An aspartate lies midway along a helical stretch of the target, a bacterial HxlR family transcriptional regulator. To one side of it are a histidine and two more acidic residues, and to the other a nonpolar patch.

Target sequence: MTAARDLQLDTACPDTRALVEHVTSKWGVLVLLALRDRTMRWSELKREIAGVSEKMLIQSLQTLEADGLVLRTARPVVPPHVDYSLTDAGHEAVDLLAPLVFWAQQQVQG

Starting design, a 94-residue minibinder: SKKFNKEAKKLAKKLLKILEKLIKKTKNKEVKAIYFRVYAFVNANLGMGPVKEERIPSLAERAEKKLKKLKKIGGEEAKKGIKILKEVIKFLKQ

In silico complex, binder last:
């Protein structure tokens, strides 16, 4: 019984389910993976993520920031811009997501 | 380089086996949680695909943060994880 309890997921917790949904969402996954390697400006993220609308990118970034996974830094430089990066928690999430995406890629390629 | 990435995968394979056993036997909840995160870290960043050179400083910093957390907790159950993280950091900083 101890081993089974160690693997139990508490899927009854709405906050846990919401976080999982945000992290595994279409745009959420792509934002998190894009930020894995470096800090990026909004325009770089928009360009990096094929097909994302401005509205969807803004919504995804706001959600992930509220979850504590993405850090938004306003840079008082010329010209002014906003940088996005992963928090420590965001990096932990990507460490779990990257293997899943890699596995999916291998399944599709055969 | 290809040699670096081949060695990273070999190191990861060794460390993941050790970490799997540590996760199962560790009773201290804080240490166990860190071992799960170290497992995920080693698997995703050393075990999979090429390690990009631009990521190495950030990876080393993240490994050092985990090492500091384990050292702060201390105790017998943390000893093996401290050795693992020191080995990872040494590999990344070579």
């Amino acid at each position: 019984m101890t081993a089974a309890r160690d693997l139990q997921l508490d899927t009854a917790c709405p906050d846990t389910r919401a976080l999982v949904e945000h992290v595994t969402s279409k745009w959420g996954v792509l934002v998190l993976l894009a930020l894995r390697d470096r800090t990026m400006r909004w325009s770089e993220l928009k360009r990096e993520i094929a097909g994302v609308s401005e509205k969807m990118l803004i919504q995804s970034l706001q959600t992930l920031e509220a979850d504590g996974l993405v850090l938004r830094t306003a840079r008082p430089v010329v010209p002014p811009h906003v940088d996005y990066s992963l928090t420590d928690a965001g990096h932990e999430a990507v460490d779990l997501l990257a293997p899943l995406v890699f596995w999916a890629q291998q399944q599709v390629q055969g | 380089s290809k040699k670096f990435n081949k060695e990273a995968k070999k190191l990861a394979k060794k460390l993941l086996k050790i970490l799997e056993k540590l996760i199962k036997k560790t009773k201290n909840k804080e240490v166990k949680a860190i071992y799960f995160r170290v497992y995920a870290f080693v698997n995703a960043n050393l075990g999979m695909g090429p390690v990009k050179e631009e990521r190495i400083p950030s990876l080393a910093e993240r490994a050092e943060k985990k090492l500091k957390k384990l050292k702060k907790i201390g105790g017998e159950e943390a000893k093996k994880g401290i050795k693992i993280l020191k080995e990872v950091i040494k590999f990344l900083k070579q």

All structures and binding outcomes here are computed, and none is measured.

At the start, that aspartate, Asp95, forms a salt bridge with binder Arg62 and a hydrogen bond with binder Asn45. The binder's second helix lies against target Leu96, Pro99 and Phe102, while its third offers positive charges to the acidic residues. Each mutant changes the current lead, the best binder so far, which is initially the starting design.

## Mutant 1: position 62

What does lysine in place of Arg62, on the third helix, do? It is predicted to weaken binding greatly. Arginine rests against target His91 and pairs with Asp95, whereas the mutant cannot be placed reliably on the target. Keeping the positive charge is evidently not enough, though the contacts do not show why.

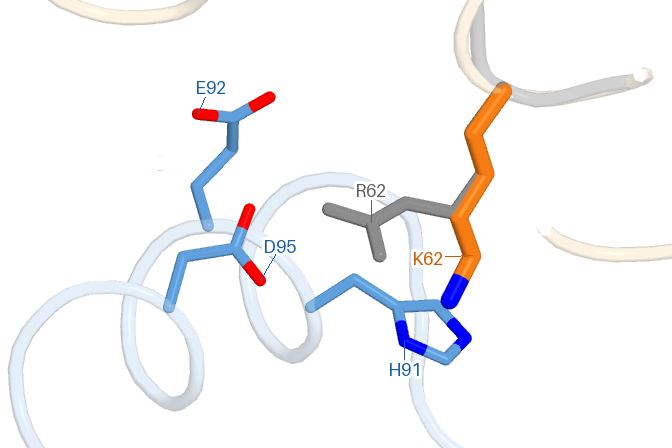
Lysine (orange) in place of Arg62 (gray), laid onto the earlier pose, with target His91, Glu92 and Asp95 in blue. Only one of the repeated predictions is pictured each time, with dashes for its possible hydrogen bonds; some don't hold up in repeat predictions, and the text doesn't count them.

## Mutant 2: position 45

How does leucine in place of Asn45, on the second helix, fare? The change is predicted to impair binding severely. Asparagine hydrogen-bonds to target Arg36 and Asp95, and with leucine no dependable complex emerges. Leucine is similar in size but nonpolar, so it probably leaves those charged groups unsatisfied.

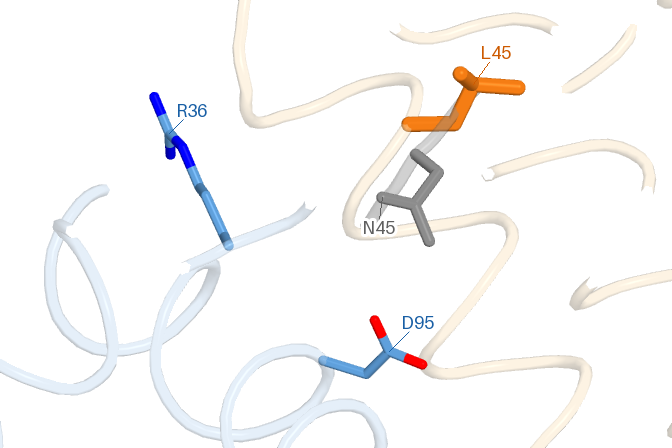
Leucine in place of Asn45, with target Arg36 and Asp95.

## Mutant 3: position 43

What follows from tryptophan in place of Asn43, on the same helix? Binding is predicted to weaken sharply. The asparagine only grazes target Pro99, and the mutant has no clear binding position. There may be too little room for a large double ring.

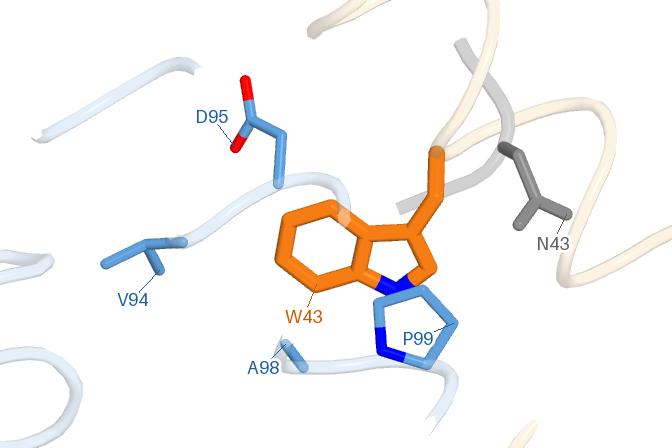
Tryptophan in place of Asn43, with target Val94, Asp95, Ala98 and Pro99.

## Mutant 4: position 45

What about glycine in place of Asn45? This is predicted to impair binding, though less than leucine. Both hydrogen bonds disappear, leaving a faint touch on target Arg36, and binder Ala44 loses its packing against target Pro99. Together, the two replacements suggest that asparagine's polar amide matters here.

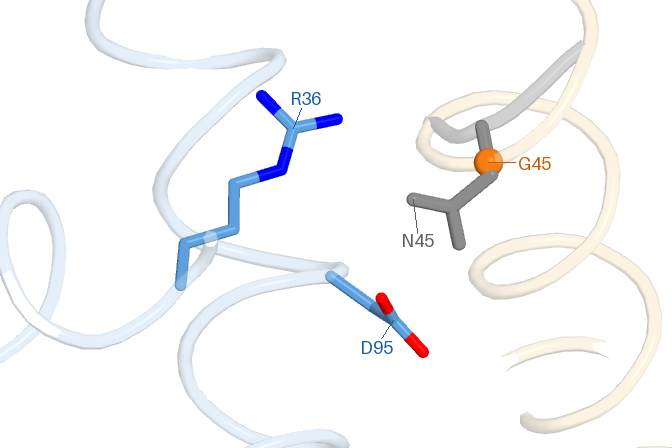
Glycine in place of Asn45, with target Arg36 and Asp95.

## Mutant 5: positions 32, 44, 48 and 62

What happens with tyrosine in place of Lys32, lysine in place of Ala44, valine in place of Met48 and serine in place of Arg62? The set is predicted to weaken binding greatly, and it yields no trustworthy complex.

In the current lead's second helix, Lys32 has no stable partner, Met48 covers target Pro99 and Phe102, and Ala44 fits against target Asp95 and Pro99 while its backbone hydrogen-bonds to Arg36. Lysine could crowd that spot, and serine is probably too short for Arg62's contacts, but no single change can be blamed.

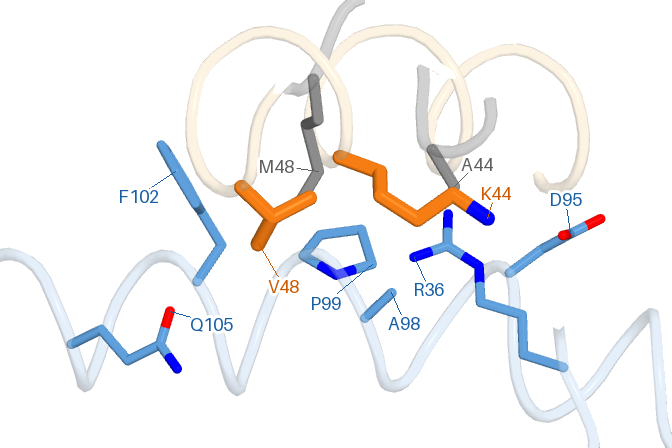
Lysine in place of Ala44 and valine in place of Met48, laid onto the earlier pose, with target Arg36, Asp95, Pro99 and Phe102.

## Mutant 6: position 62

How does the binder respond to leucine in place of Arg62? Predicted binding is about the same, so arginine stays. Leucine gives up the salt bridge to target Asp95 but still lies against His91. The bridge thus appears dispensable, and its loss alone could not explain the lysine result.

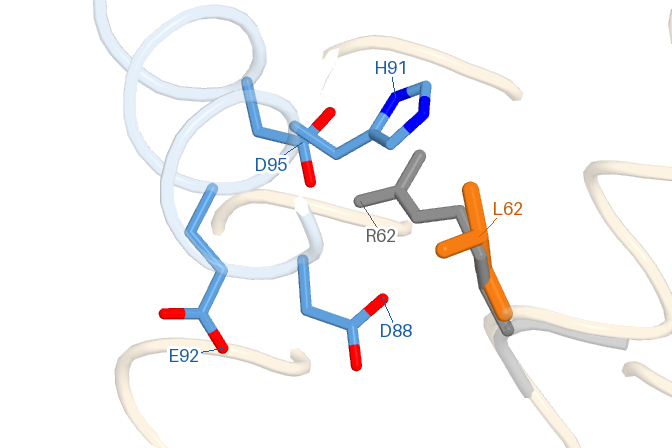
Leucine in place of Arg62, with target Asp88, His91, Glu92 and Asp95.

## Mutant 7: positions 44, 48, 65 and 66

What comes of glutamine in place of Ala44, phenylalanine in place of Met48, and tyrosine in place of both Lys65 and Lys66? Together they are predicted to impair binding severely. The two lysines, on the third helix, form salt bridges with target Asp88 and Glu92 respectively, while the mutant finds no convincing fit. Lost charge or added bulk near target Pro99 could be responsible, but the effects cannot be separated.

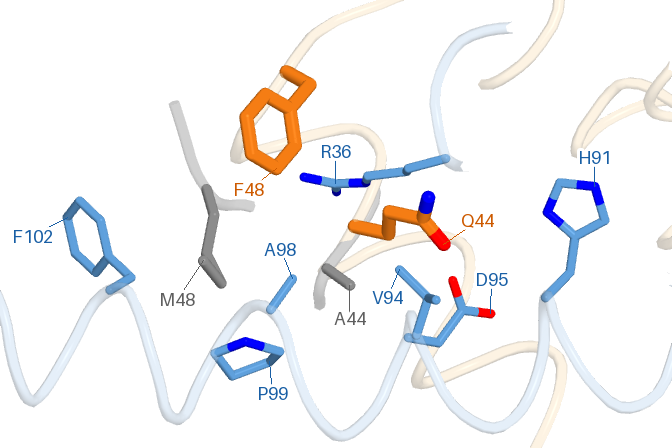
Phenylalanine in place of Met48 and glutamine in place of Ala44, laid onto the earlier pose, with target Arg36, Asp95, Pro99 and Phe102.

## Mutant 8: positions 32, 37, 43 and 45

What if the second helix carries asparagine in place of Lys32, leucine in place of Arg37, glutamate in place of Asn43 and arginine in place of Asn45? Binding is predicted to weaken greatly, and the binder's placement becomes uncertain. The set removes an arginine that leans on target Glu92 and the amide that links target Arg36 and Asp95. Earlier mutants make position 45 a suspect, although any of the four may contribute.

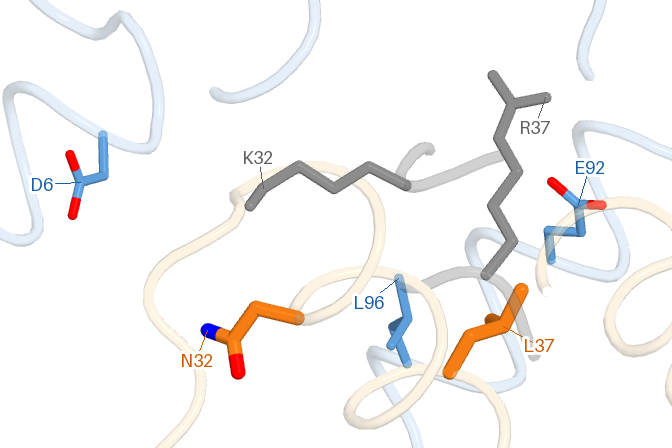
Leucine in place of Arg37 and asparagine in place of Lys32, with target Asp6, Glu92 and Leu96.

## Mutant 9: position 58

What does methionine in place of Ser58, on the third helix, do? It is predicted to improve binding, and this mutant becomes the current lead. Serine makes no lasting contact, whereas methionine reaches target His91. Its longer, flexible side chain probably helps by covering part of the histidine ring.

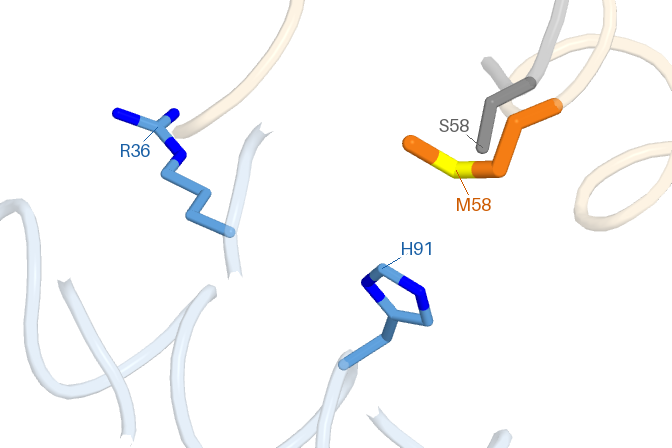
Methionine in place of Ser58, with target Arg36 and His91.

## Mutant 10: position 48

How does leucine in place of Met48 fare? It leaves predicted binding essentially unchanged and is not adopted. Leucine sits against target Pro99 and Phe102 as methionine does, although binder Ala40 loses contact with target Leu96. Either nonpolar side chain seems to suit this patch.

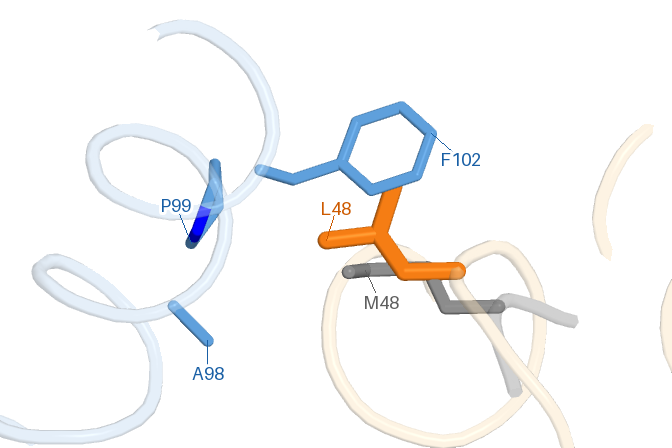
Leucine in place of Met48, with target Ala98, Pro99 and Phe102.

## Mutant 11: position 58

What about lysine in place of Met58? Binding is predicted to hold level, and methionine stays. Both residues lie against target His91, which suggests that the hydrocarbon part of lysine can do methionine's job despite its charged tip.

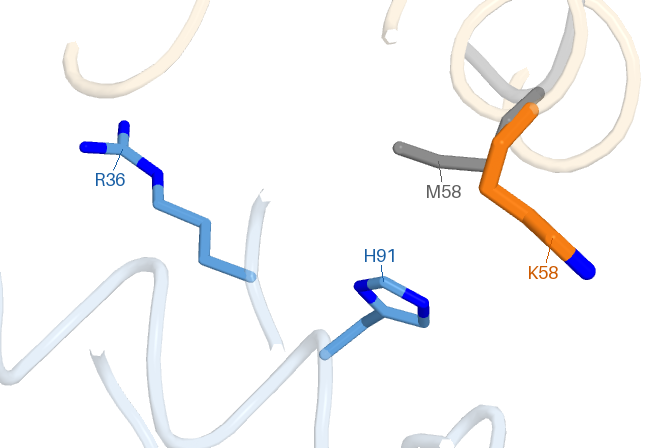
Lysine in place of Met58, with target Arg36 and His91.

## Mutant 12: position 66

What is the effect of tyrosine in place of Lys66 on its own? The change is predicted to strengthen binding, and it joins Met58 in the current lead. A hydrogen bond to target Glu92 replaces the salt bridge. The stiffer tyrosine may cost less to hold in position, but the exchange of contacts does not itself explain the gain. This same change is part of mutant 7, showing how a combination can hide a useful member.

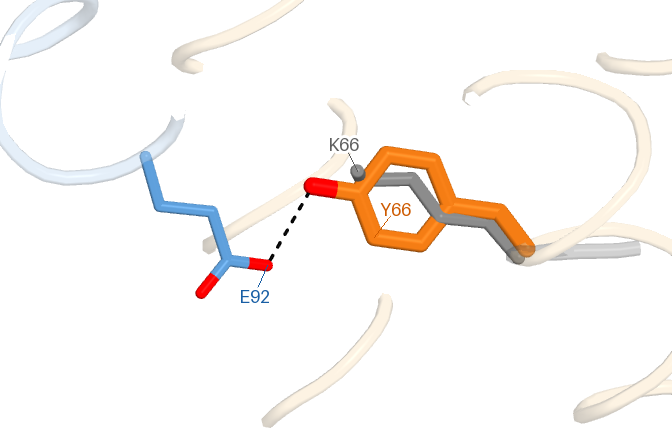
Tyrosine in place of Lys66, with target Glu92.

## Mutant 13: position 15

What follows from histidine in place of Leu15, on the first helix? Little difference in binding is predicted, so leucine remains. Neither residue has a steady partner on the target. Elsewhere, binder Ile23 gains contact with target Met1 and binder Lys65 loses packing against target Asp88, with no evident net effect.

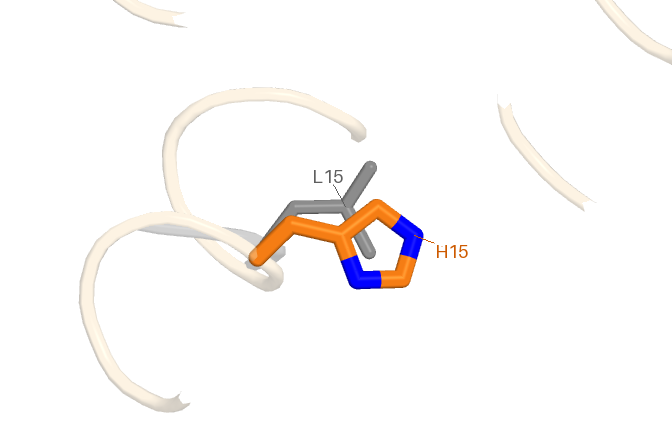
Histidine in place of Leu15, with no target residue near enough to draw.

## Mutant 14: position 41

How does the binder respond to arginine in place of Phe41, on the second helix? This is predicted to impair binding severely. Phenylalanine only brushes target Asp95, yet the mutant cannot be positioned with confidence. So slight a contact does not explain the result; perhaps the ring supports the binder's own fold.

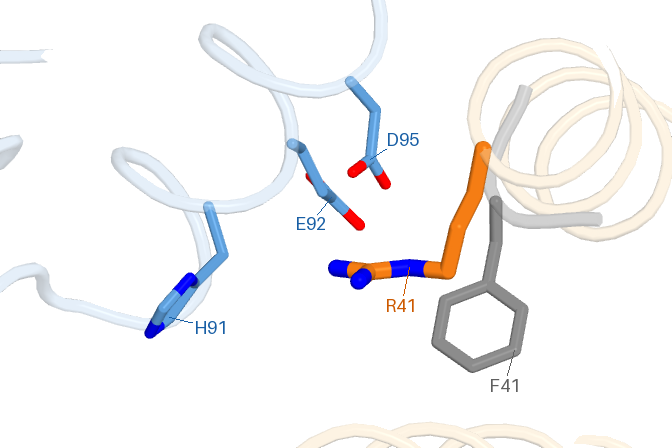
Arginine in place of Phe41, laid onto the earlier pose, with target His91, Glu92 and Asp95.

## Mutant 15: positions 37, 48, 53 and 55

What happens with lysine in place of Arg37, leucine in place of Met48, proline in place of Glu53 and alanine in place of Arg55? The set is predicted to improve binding, and all four changes enter the current lead.

On the second helix, Lys37 keeps the packing and salt bridge that arginine by now makes with target Glu92, and Leu48 touches target Ala98 as well as Pro99 and Phe102. At the start of the third helix, position 53 has no regular contact before or after. Ala55 still touches target Asp37 but gives up arginine's salt bridge to it, along with a close approach to target Arg36.

Relief of repulsion between those two arginines is a plausible benefit, though no mutant isolates it. The gain comes even as binder Tyr66 loses its hydrogen bond to target Glu92 and binder Lys65 its packing against target Asp88.

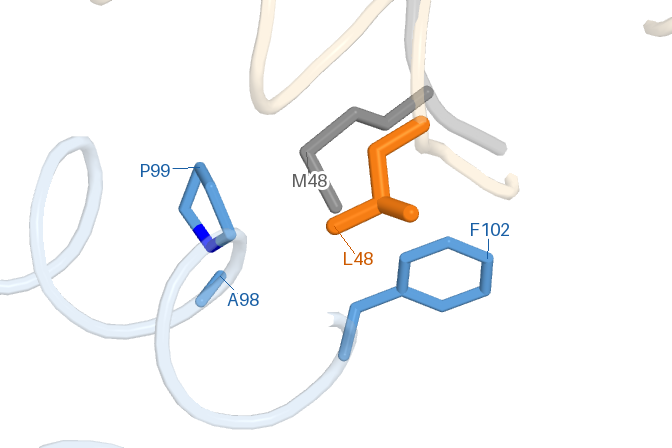
Leucine in place of Met48, with target Ala98, Pro99 and Phe102.

## Mutant 16: position 68

What does glutamate in place of Lys68, on the third helix, do? Predicted binding hardly moves, and lysine is kept. Neither side chain engages the target consistently, which probably explains why reversing the charge is tolerated.

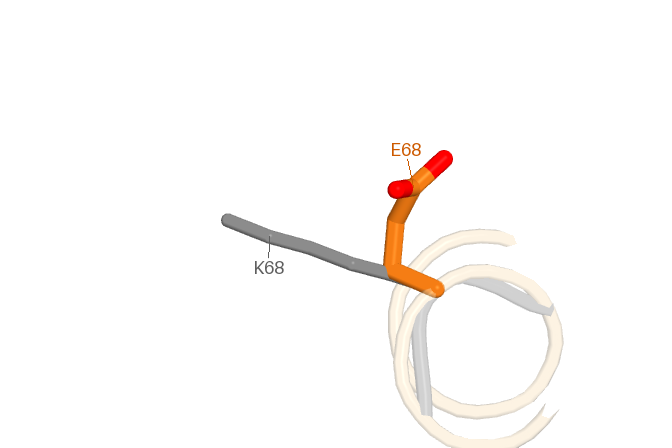
Glutamate in place of Lys68, with no target residue near enough to draw.

## Mutant 17: position 39

What comes of asparagine in place of Tyr39, on the second helix? Binding is predicted to stay much the same, so the current lead stands. Neither residue holds a contact with the target. Binder Leu48 slips away from target Ala98, apparently at little cost.

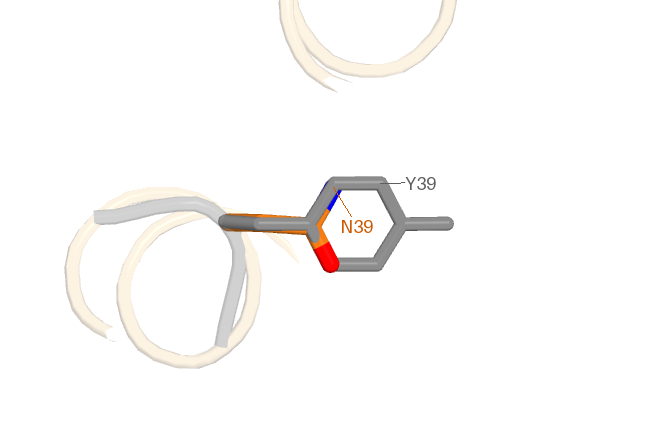
Asparagine in place of Tyr39, with no target residue near enough to draw.

## Mutant 18: position 58

How does serine in place of Met58 fare? Restoring the original residue is predicted to weaken binding, so methionine stays. Packing against target His91 dwindles to a glancing touch, and binder Leu48 loses target Ala98. This supports the inference that position 58 needs reach.

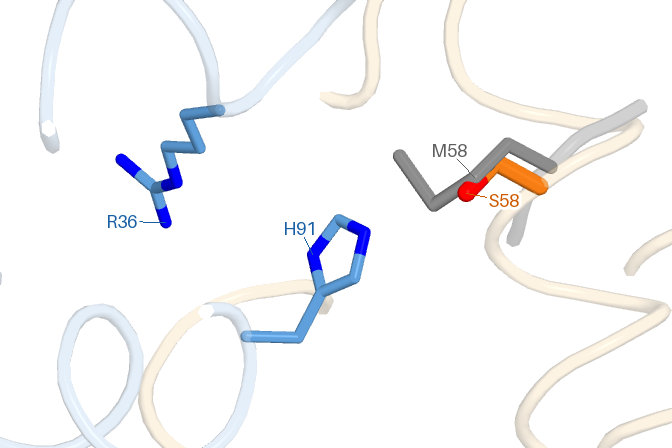
Serine in place of Met58, with target Arg36 and His91.

## What the predictions favor

The best design is mutant 15, predicted to bind far better than the start. It carries Lys37, Leu48, Pro53, Ala55, Met58 and Tyr66.

Final sequence: SKKFNKEAKKLAKKLLKILEKLIKKTKNKEVKAIYFKVYAFVNANLGLGPVKPEAIPMLAERAEKYLKKLKKIGGEEAKKGIKILKEVIKFLKQ

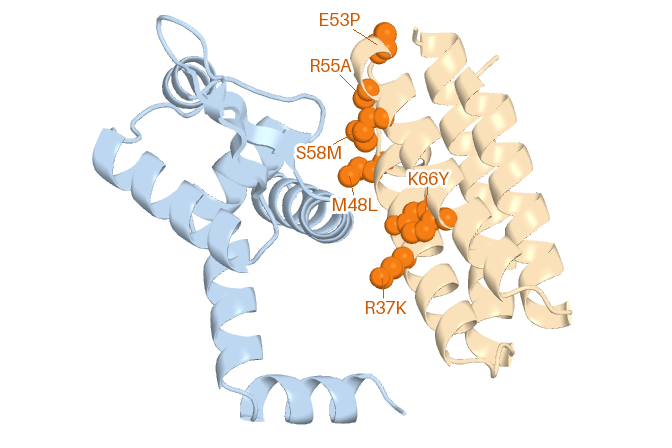
The final complex, with the target pale blue, the binder pale orange and side chains that differ from the start as orange spheres.

At the center of the interface, the predictions favor a polar amide at binder position 45, hydrogen-bonded to target Asp95. Beside it, a small alanine at 44 fits against target Asp95 and Pro99, though it is never changed alone. Position 48 suits leucine or methionine over target Pro99 and Phe102. Target His91 is best met by a long side chain at 58, methionine or lysine, with arginine or leucine at 62.

Around this core, binder Lys37, Lys52 (in a loop) and Lys65 pair with target Glu92, Asp37 and Asp88 respectively. Tyrosine is favored over lysine at 66, although its hydrogen bond does not persist, and a small neutral residue at 55 may help near target Arg36.

The predictions argue against leucine or glycine at binder position 45, tryptophan at 43, arginine at 41, serine at 58 and, despite its resemblance to arginine, lysine at 62.